User: The target is the ShKT domain-containing protein from Durocryptodira, possibly a single domain of it.

Target sequence: MFAPSTNFLLFSFLPAAGLSNFYLSPVYAALSTDLPEVQIEITDQHNELRRLVYPTARNMLKMVWNAEAAKNAKSWAEQCIYSHSPVSRRKVGNITCGENLYYSSVPKSWSSALQGWFDERDSFTFGVEPTSSNAVTGHYTQMVWYKSYEIGCSFAFCPYSALYKYYYVCHYYPAGNVVGSTTTPYKKGDPCGDCPDACDNVLCTNPCKYEDTYANCGQLKKQYTCKHPFVLKYCTGSCQCTTEIQ

Starting minibinder sequence: MARRRRYYRAIVLADEDGELLLMDTRRYEDEDSLEEAEEKESAMDATIERRVRRIIEEWLEENEPDYELIDLKFVKSEREDGKYLLYTFNFIAR

Model: All structures and binding effects here are model predictions, so experiments might show something different.

User: The first mutant is L13→M. Binder L13, on the first strand, rests against target F230. What happens?

Model: The predicted effect is positive, and this becomes the parent sequence. M13 keeps F230 and also reaches target Y214 and Y234, while binder D15 gains a hydrogen bond to target H228. Methionine's longer, flexible side chain probably fits better among these aromatic rings.

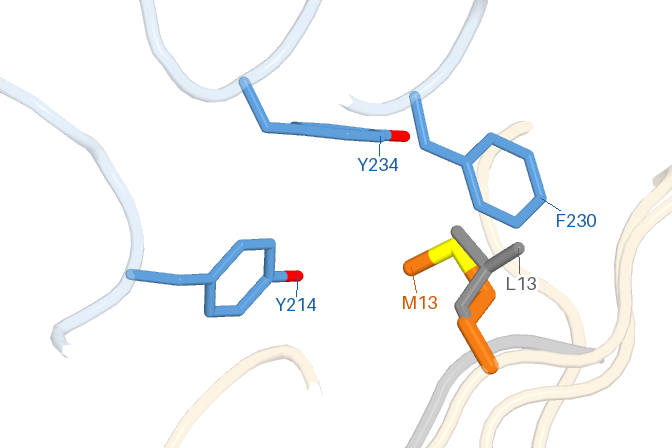
L13→M beside target Y214, F230 and Y234, with the old side chain gray, the new one orange and target residues blue. The close-ups each come from a single predicted structure, whose polar contacts are dashed; the discussion ignores those that don't recur across predictions.

User: Next come L21→V and R26→L, on the second strand. L21 touches target L220, Y224, H228 and F230, and R26 hydrogen-bonds to the backbone of target T213.

Model: This mutant is expected to be a much weaker binder, so the parent stays. The binder shifts, V21 only grazes target L220 and Y224, and L26 makes no lasting contact. Valine may be too short, and leucine's side chain cannot hydrogen-bond, but either substitution could be responsible.

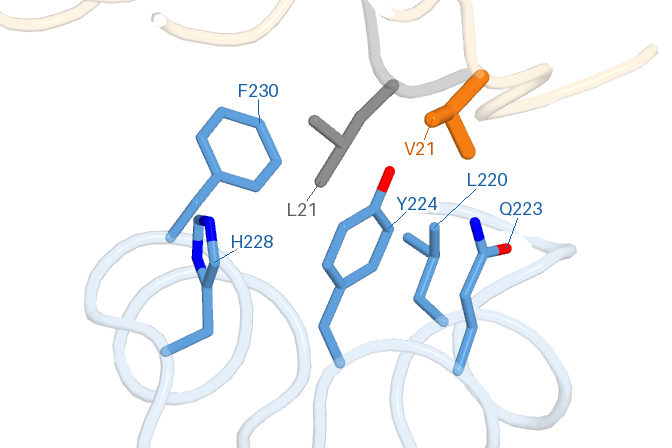
L21→V with target L220, Y224, H228 and F230.

User: What about L21→I at that same hydrophobic patch, with Y28→V? Y28 sits in a loop and brushes target V179.

Model: A stronger binder is expected, and both substitutions enter the parent sequence. I21 retains target Y224, H228 and F230 but not L220, and V28 still only brushes V179. Isoleucine keeps leucine's bulk and adds the beta branching that strands favor, which may help, though neither substitution is tested alone.

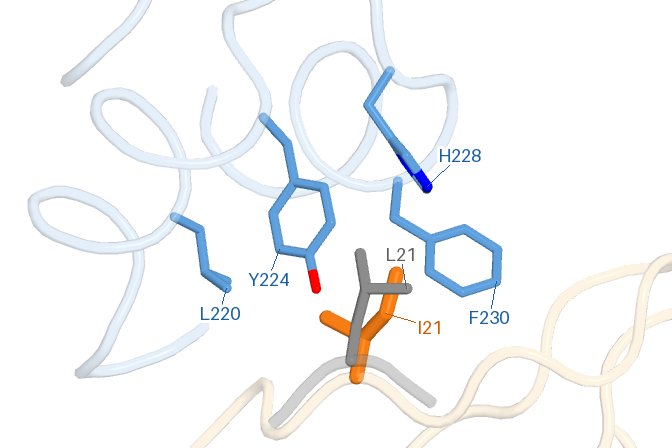
L21→I with target L220, Y224, H228 and F230.

User: Now E19→Y and D24→L, on the second strand. E19 hydrogen-bonds to target Y224, while D24 lies against target Y214 and hydrogen-bonds to the A215 backbone.

Model: The predicted effect is strongly negative, and both are dropped. No reliable binding arrangement emerges, so new contacts cannot be described. Losing the carboxylates that make those hydrogen bonds is a plausible cause.

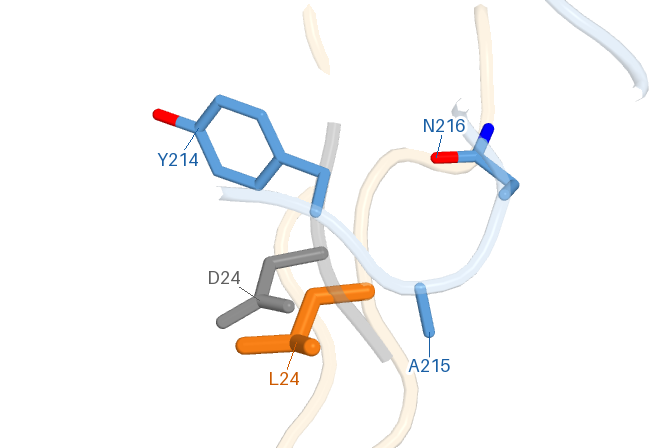
D24→L near target Y214, A215 and N216.

User: Another mutant combines M23→L, R26→M, E80→T and D81→E. M23 touches target Y214, L220, F230 and Y234 and pairs backbones with N216. R26 bonds to target T213, E80 and D81 both bond to target Y234, and D81 forms a salt bridge with target K233.

Model: It is expected to be a far weaker binder, leaving the parent unchanged. T80 and E81 preserve their polar links, but L23 and T80 no longer pack against Y234, and M26 loses T213. Binder M13 also loses target Y214 and Y234. Looser packing around the aromatic rings may contribute, though no single substitution can be blamed.

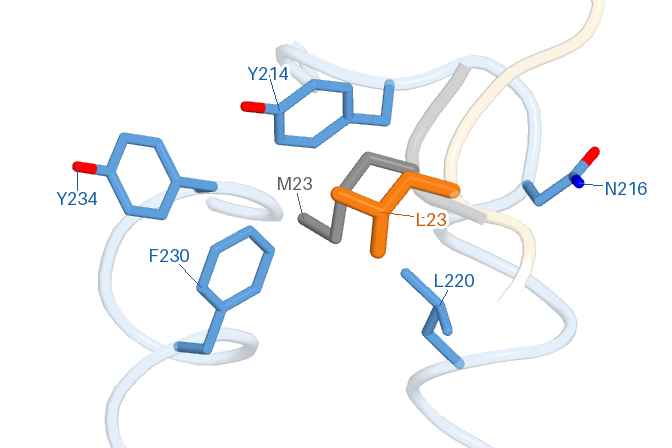
M23→L with target Y214, N216, L220, F230 and Y234.

User: How do T25→S and S42→T fare? T25, on the second strand, hydrogen-bonds to target N216, and loop residue S42 has no lasting target contact.

Model: Their predicted effect is large and negative, so neither is kept. S25 still bonds to N216, and T42 remains free of the target. Elsewhere, binder M13 loses target Y214 and Y234, and binder D15 loses target F230, suggesting a less snug fit.

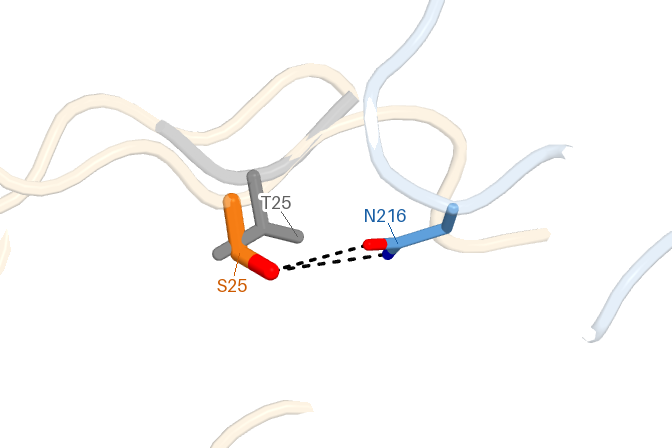
T25→S beside target N216.

User: And T25→S alone, at that N216 contact?

Model: Again a much weaker binder is expected, and the parent stands. The hydrogen bond survives, yet the same M13 and D15 contacts disappear. Serine lacks threonine's methyl group and favors strands less, so threonine may help hold this strand in shape.

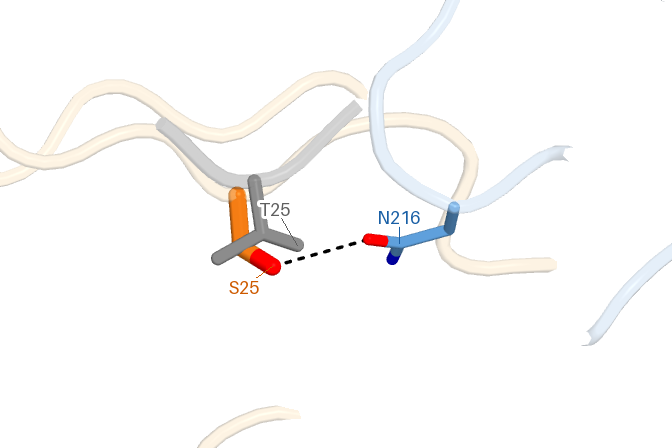
T25→S on its own, with target N216.

User: L86→I changes a fourth-strand residue that lightly touches target Y214. What does it do?

Model: The predicted effect is negative, so L86 stays. I86 lies against target F230 instead. The contacts do not explain the decline, but they show that a new hydrophobic contact need not help.

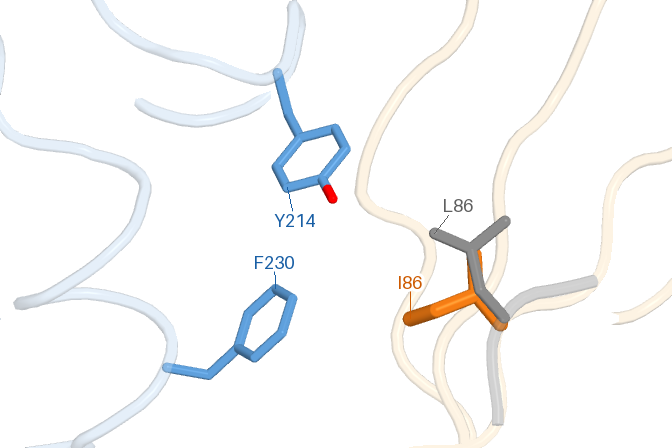
L86→I with target Y214 and F230.

User: Suppose T25→S, at target N216, comes with K73→E. K73 is on the third strand, without steady target contact.

Model: That mutant is expected to be a far weaker binder and is set aside. E73 makes no contact either, and S25 keeps its bond. Binder D24 gains packing with target A215, but the M13 and D15 losses recur, which points to the serine.

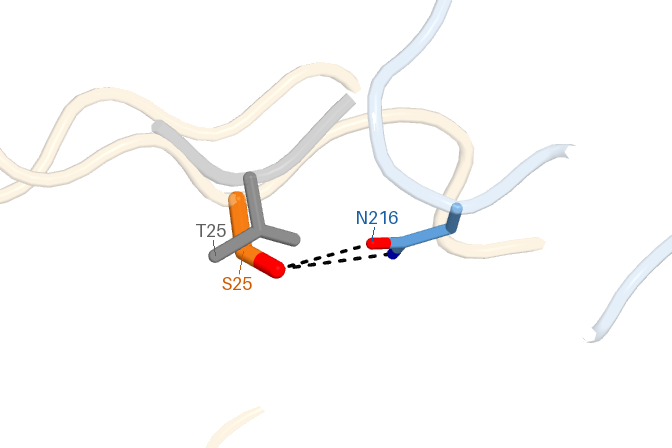
T25→S from the mutant with K73→E, beside target N216.

User: What if T25→S is paired with D17→N? D17 is a loop residue with no lasting target contact.

Model: The predicted effect is strongly negative, and the parent is retained. N17 stays off the target, S25 bonds to N216, and the same packing is lost. T25→S is probably enough to account for it.

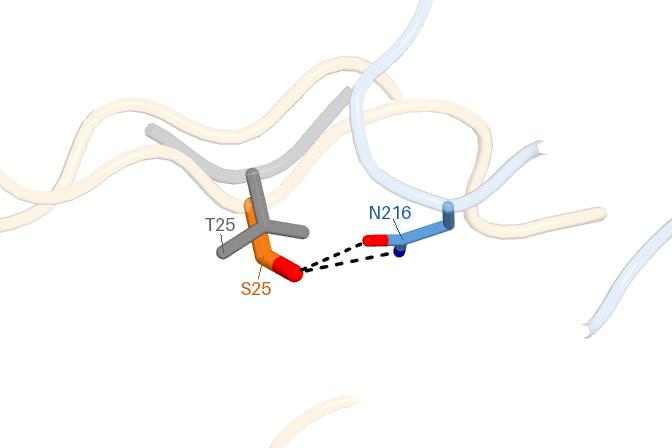
T25→S from the mutant with D17→N, beside target N216.

User: Next is I48→V, at a helix position that does not engage the target.

Model: The predicted effect is about neutral, so I48 remains. V48 makes no target contact either, and the fold presumably tolerates a slightly smaller side chain here.

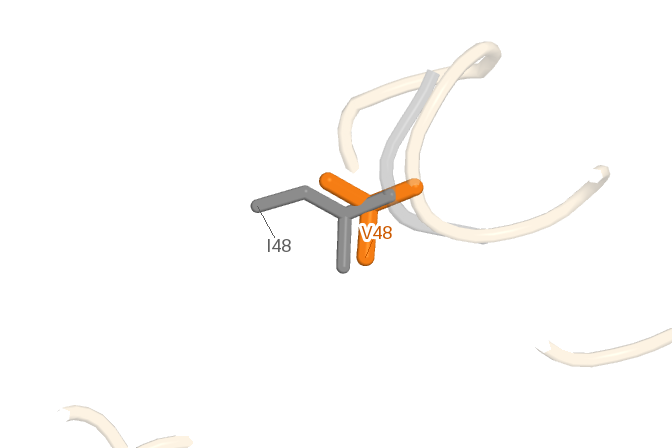
I48→V, with no target residue close enough to draw.

User: And D17→N by itself, in that noncontacting loop?

Model: Little change in binding is expected, and the parent keeps D17. N17 also leaves the target untouched, so this charge appears unimportant.

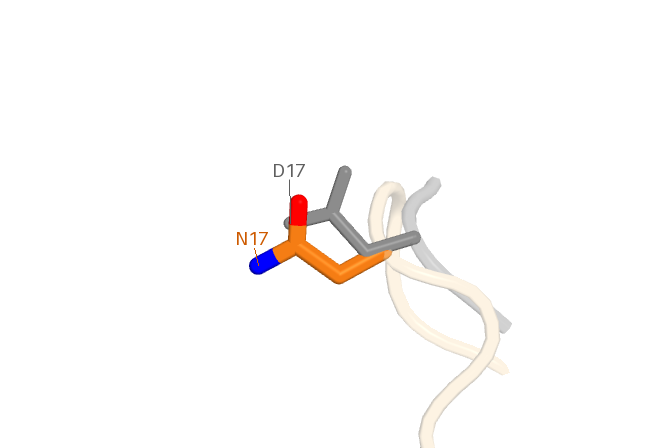
D17→N, with no target residue near enough to show.

User: Now take A37→P, I55→L, K73→E and L86→K. Loop residue A37, helix residue I55 and strand residue K73 lack steady target contacts, and L86 grazes target Y214.

Model: This is expected to be a stronger binder, and it becomes the parent sequence. K86 still only grazes Y214, the other three remain out of contact, and binder D15 gains packing with target H228. Proline might stiffen its loop, but the contacts offer little explanation, and no substitution can be credited individually.

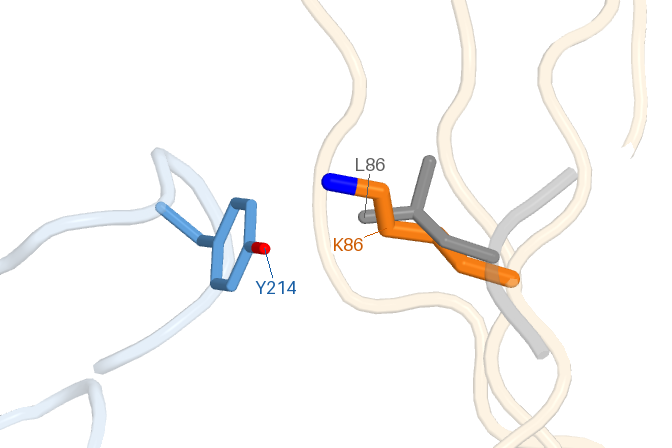
L86→K beside target Y214.

User: What about D24→M? D24 touches target Y214 and hydrogen-bonds to the A215 backbone.

Model: Its predicted effect is negative, so D24 is retained. M24 keeps Y214, but its side chain cannot replace the bond to A215. Despite some gains nearby, binder R26 and E80 lose their bonds to target T213 and Y234. Aspartate probably helps position the strand.

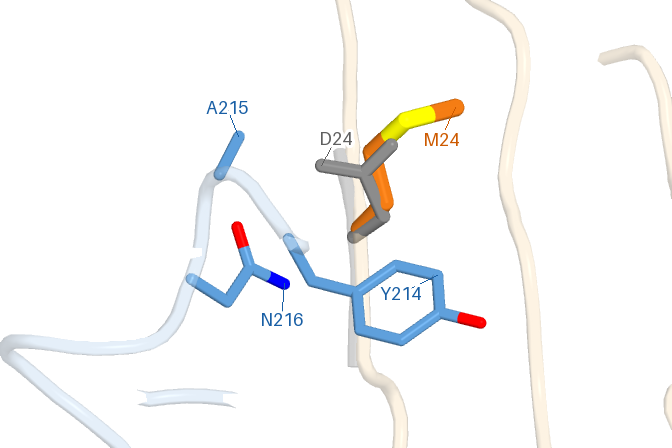
D24→M with target Y214, A215 and N216.

User: Consider I21→V, D24→K, R26→E and K86→R. I21 touches target Y224, H228 and F230. D24 and R26 bond to the target backbone at A215 and T213, and K86 brushes target Y214.

Model: A much weaker binder is expected, and the parent stays. The binder finds no dependable placement on the target. Shrinking residue 21 and reversing the charges at both backbone contacts could each contribute.

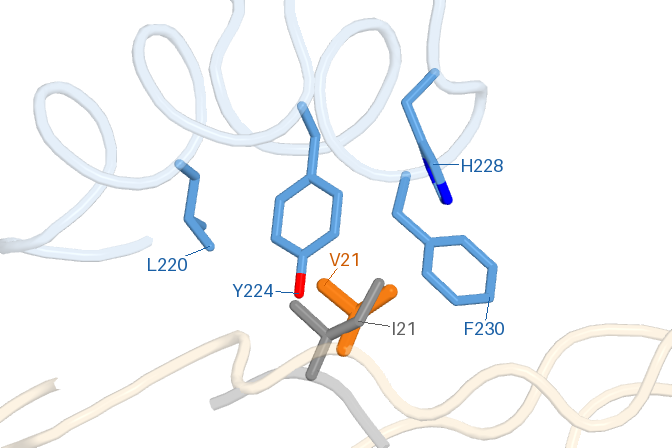
I21→V near target L220, Y224, H228 and F230.

User: Which design is best overall?

Model: It carries L13→M, L21→I, Y28→V, A37→P, I55→L, K73→E and L86→K, and is expected to be a far stronger binder than the starting design.

Final sequence: MARRRRYYRAIVMADEDGELILMDTRRVEDEDSLEEPEEKESAMDATIERRVRRLIEEWLEENEPDYELIDLEFVKSEREDGKYLKYTFNFIAR

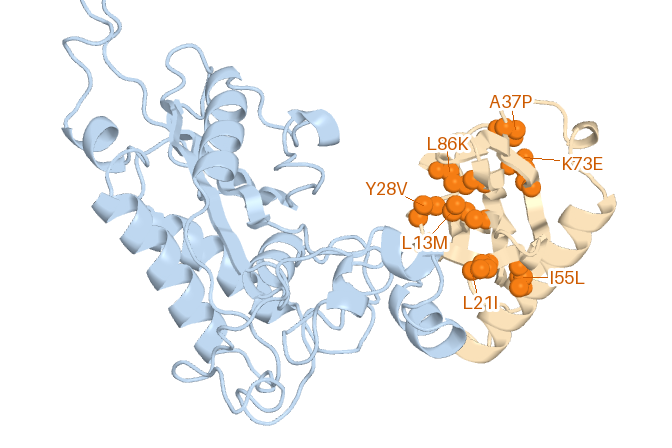
The final complex, with the target pale blue, the binder pale orange and side chains that differ from the start as orange spheres.

User: What does this target want from a binder?

Model: The predictions favor a strand that pairs backbones with target N216 through binder residues 22 and 23, beside hydrophobic side chains covering target Y214, L220, Y224, H228, F230 and Y234. Flexible methionine suits position 13, and the best design has methionine at 23 and isoleucine at 21.

Polar partners surround that patch. Binder D24, T25 and R26 bond to target A215, N216 and T213. Binder D15, E19 and E80 bond to target H228, Y224 and Y234, and binder D81 pairs with target K233. Binder W59 and N63 also bond to target Q219, though neither is varied.

The clearest substitution to avoid is T25→S, even though its hydrogen bond survives. The predictions also disfavor D24→M and L86→I. Valine at 21 and replacements of R26 look risky, but appear only alongside other substitutions.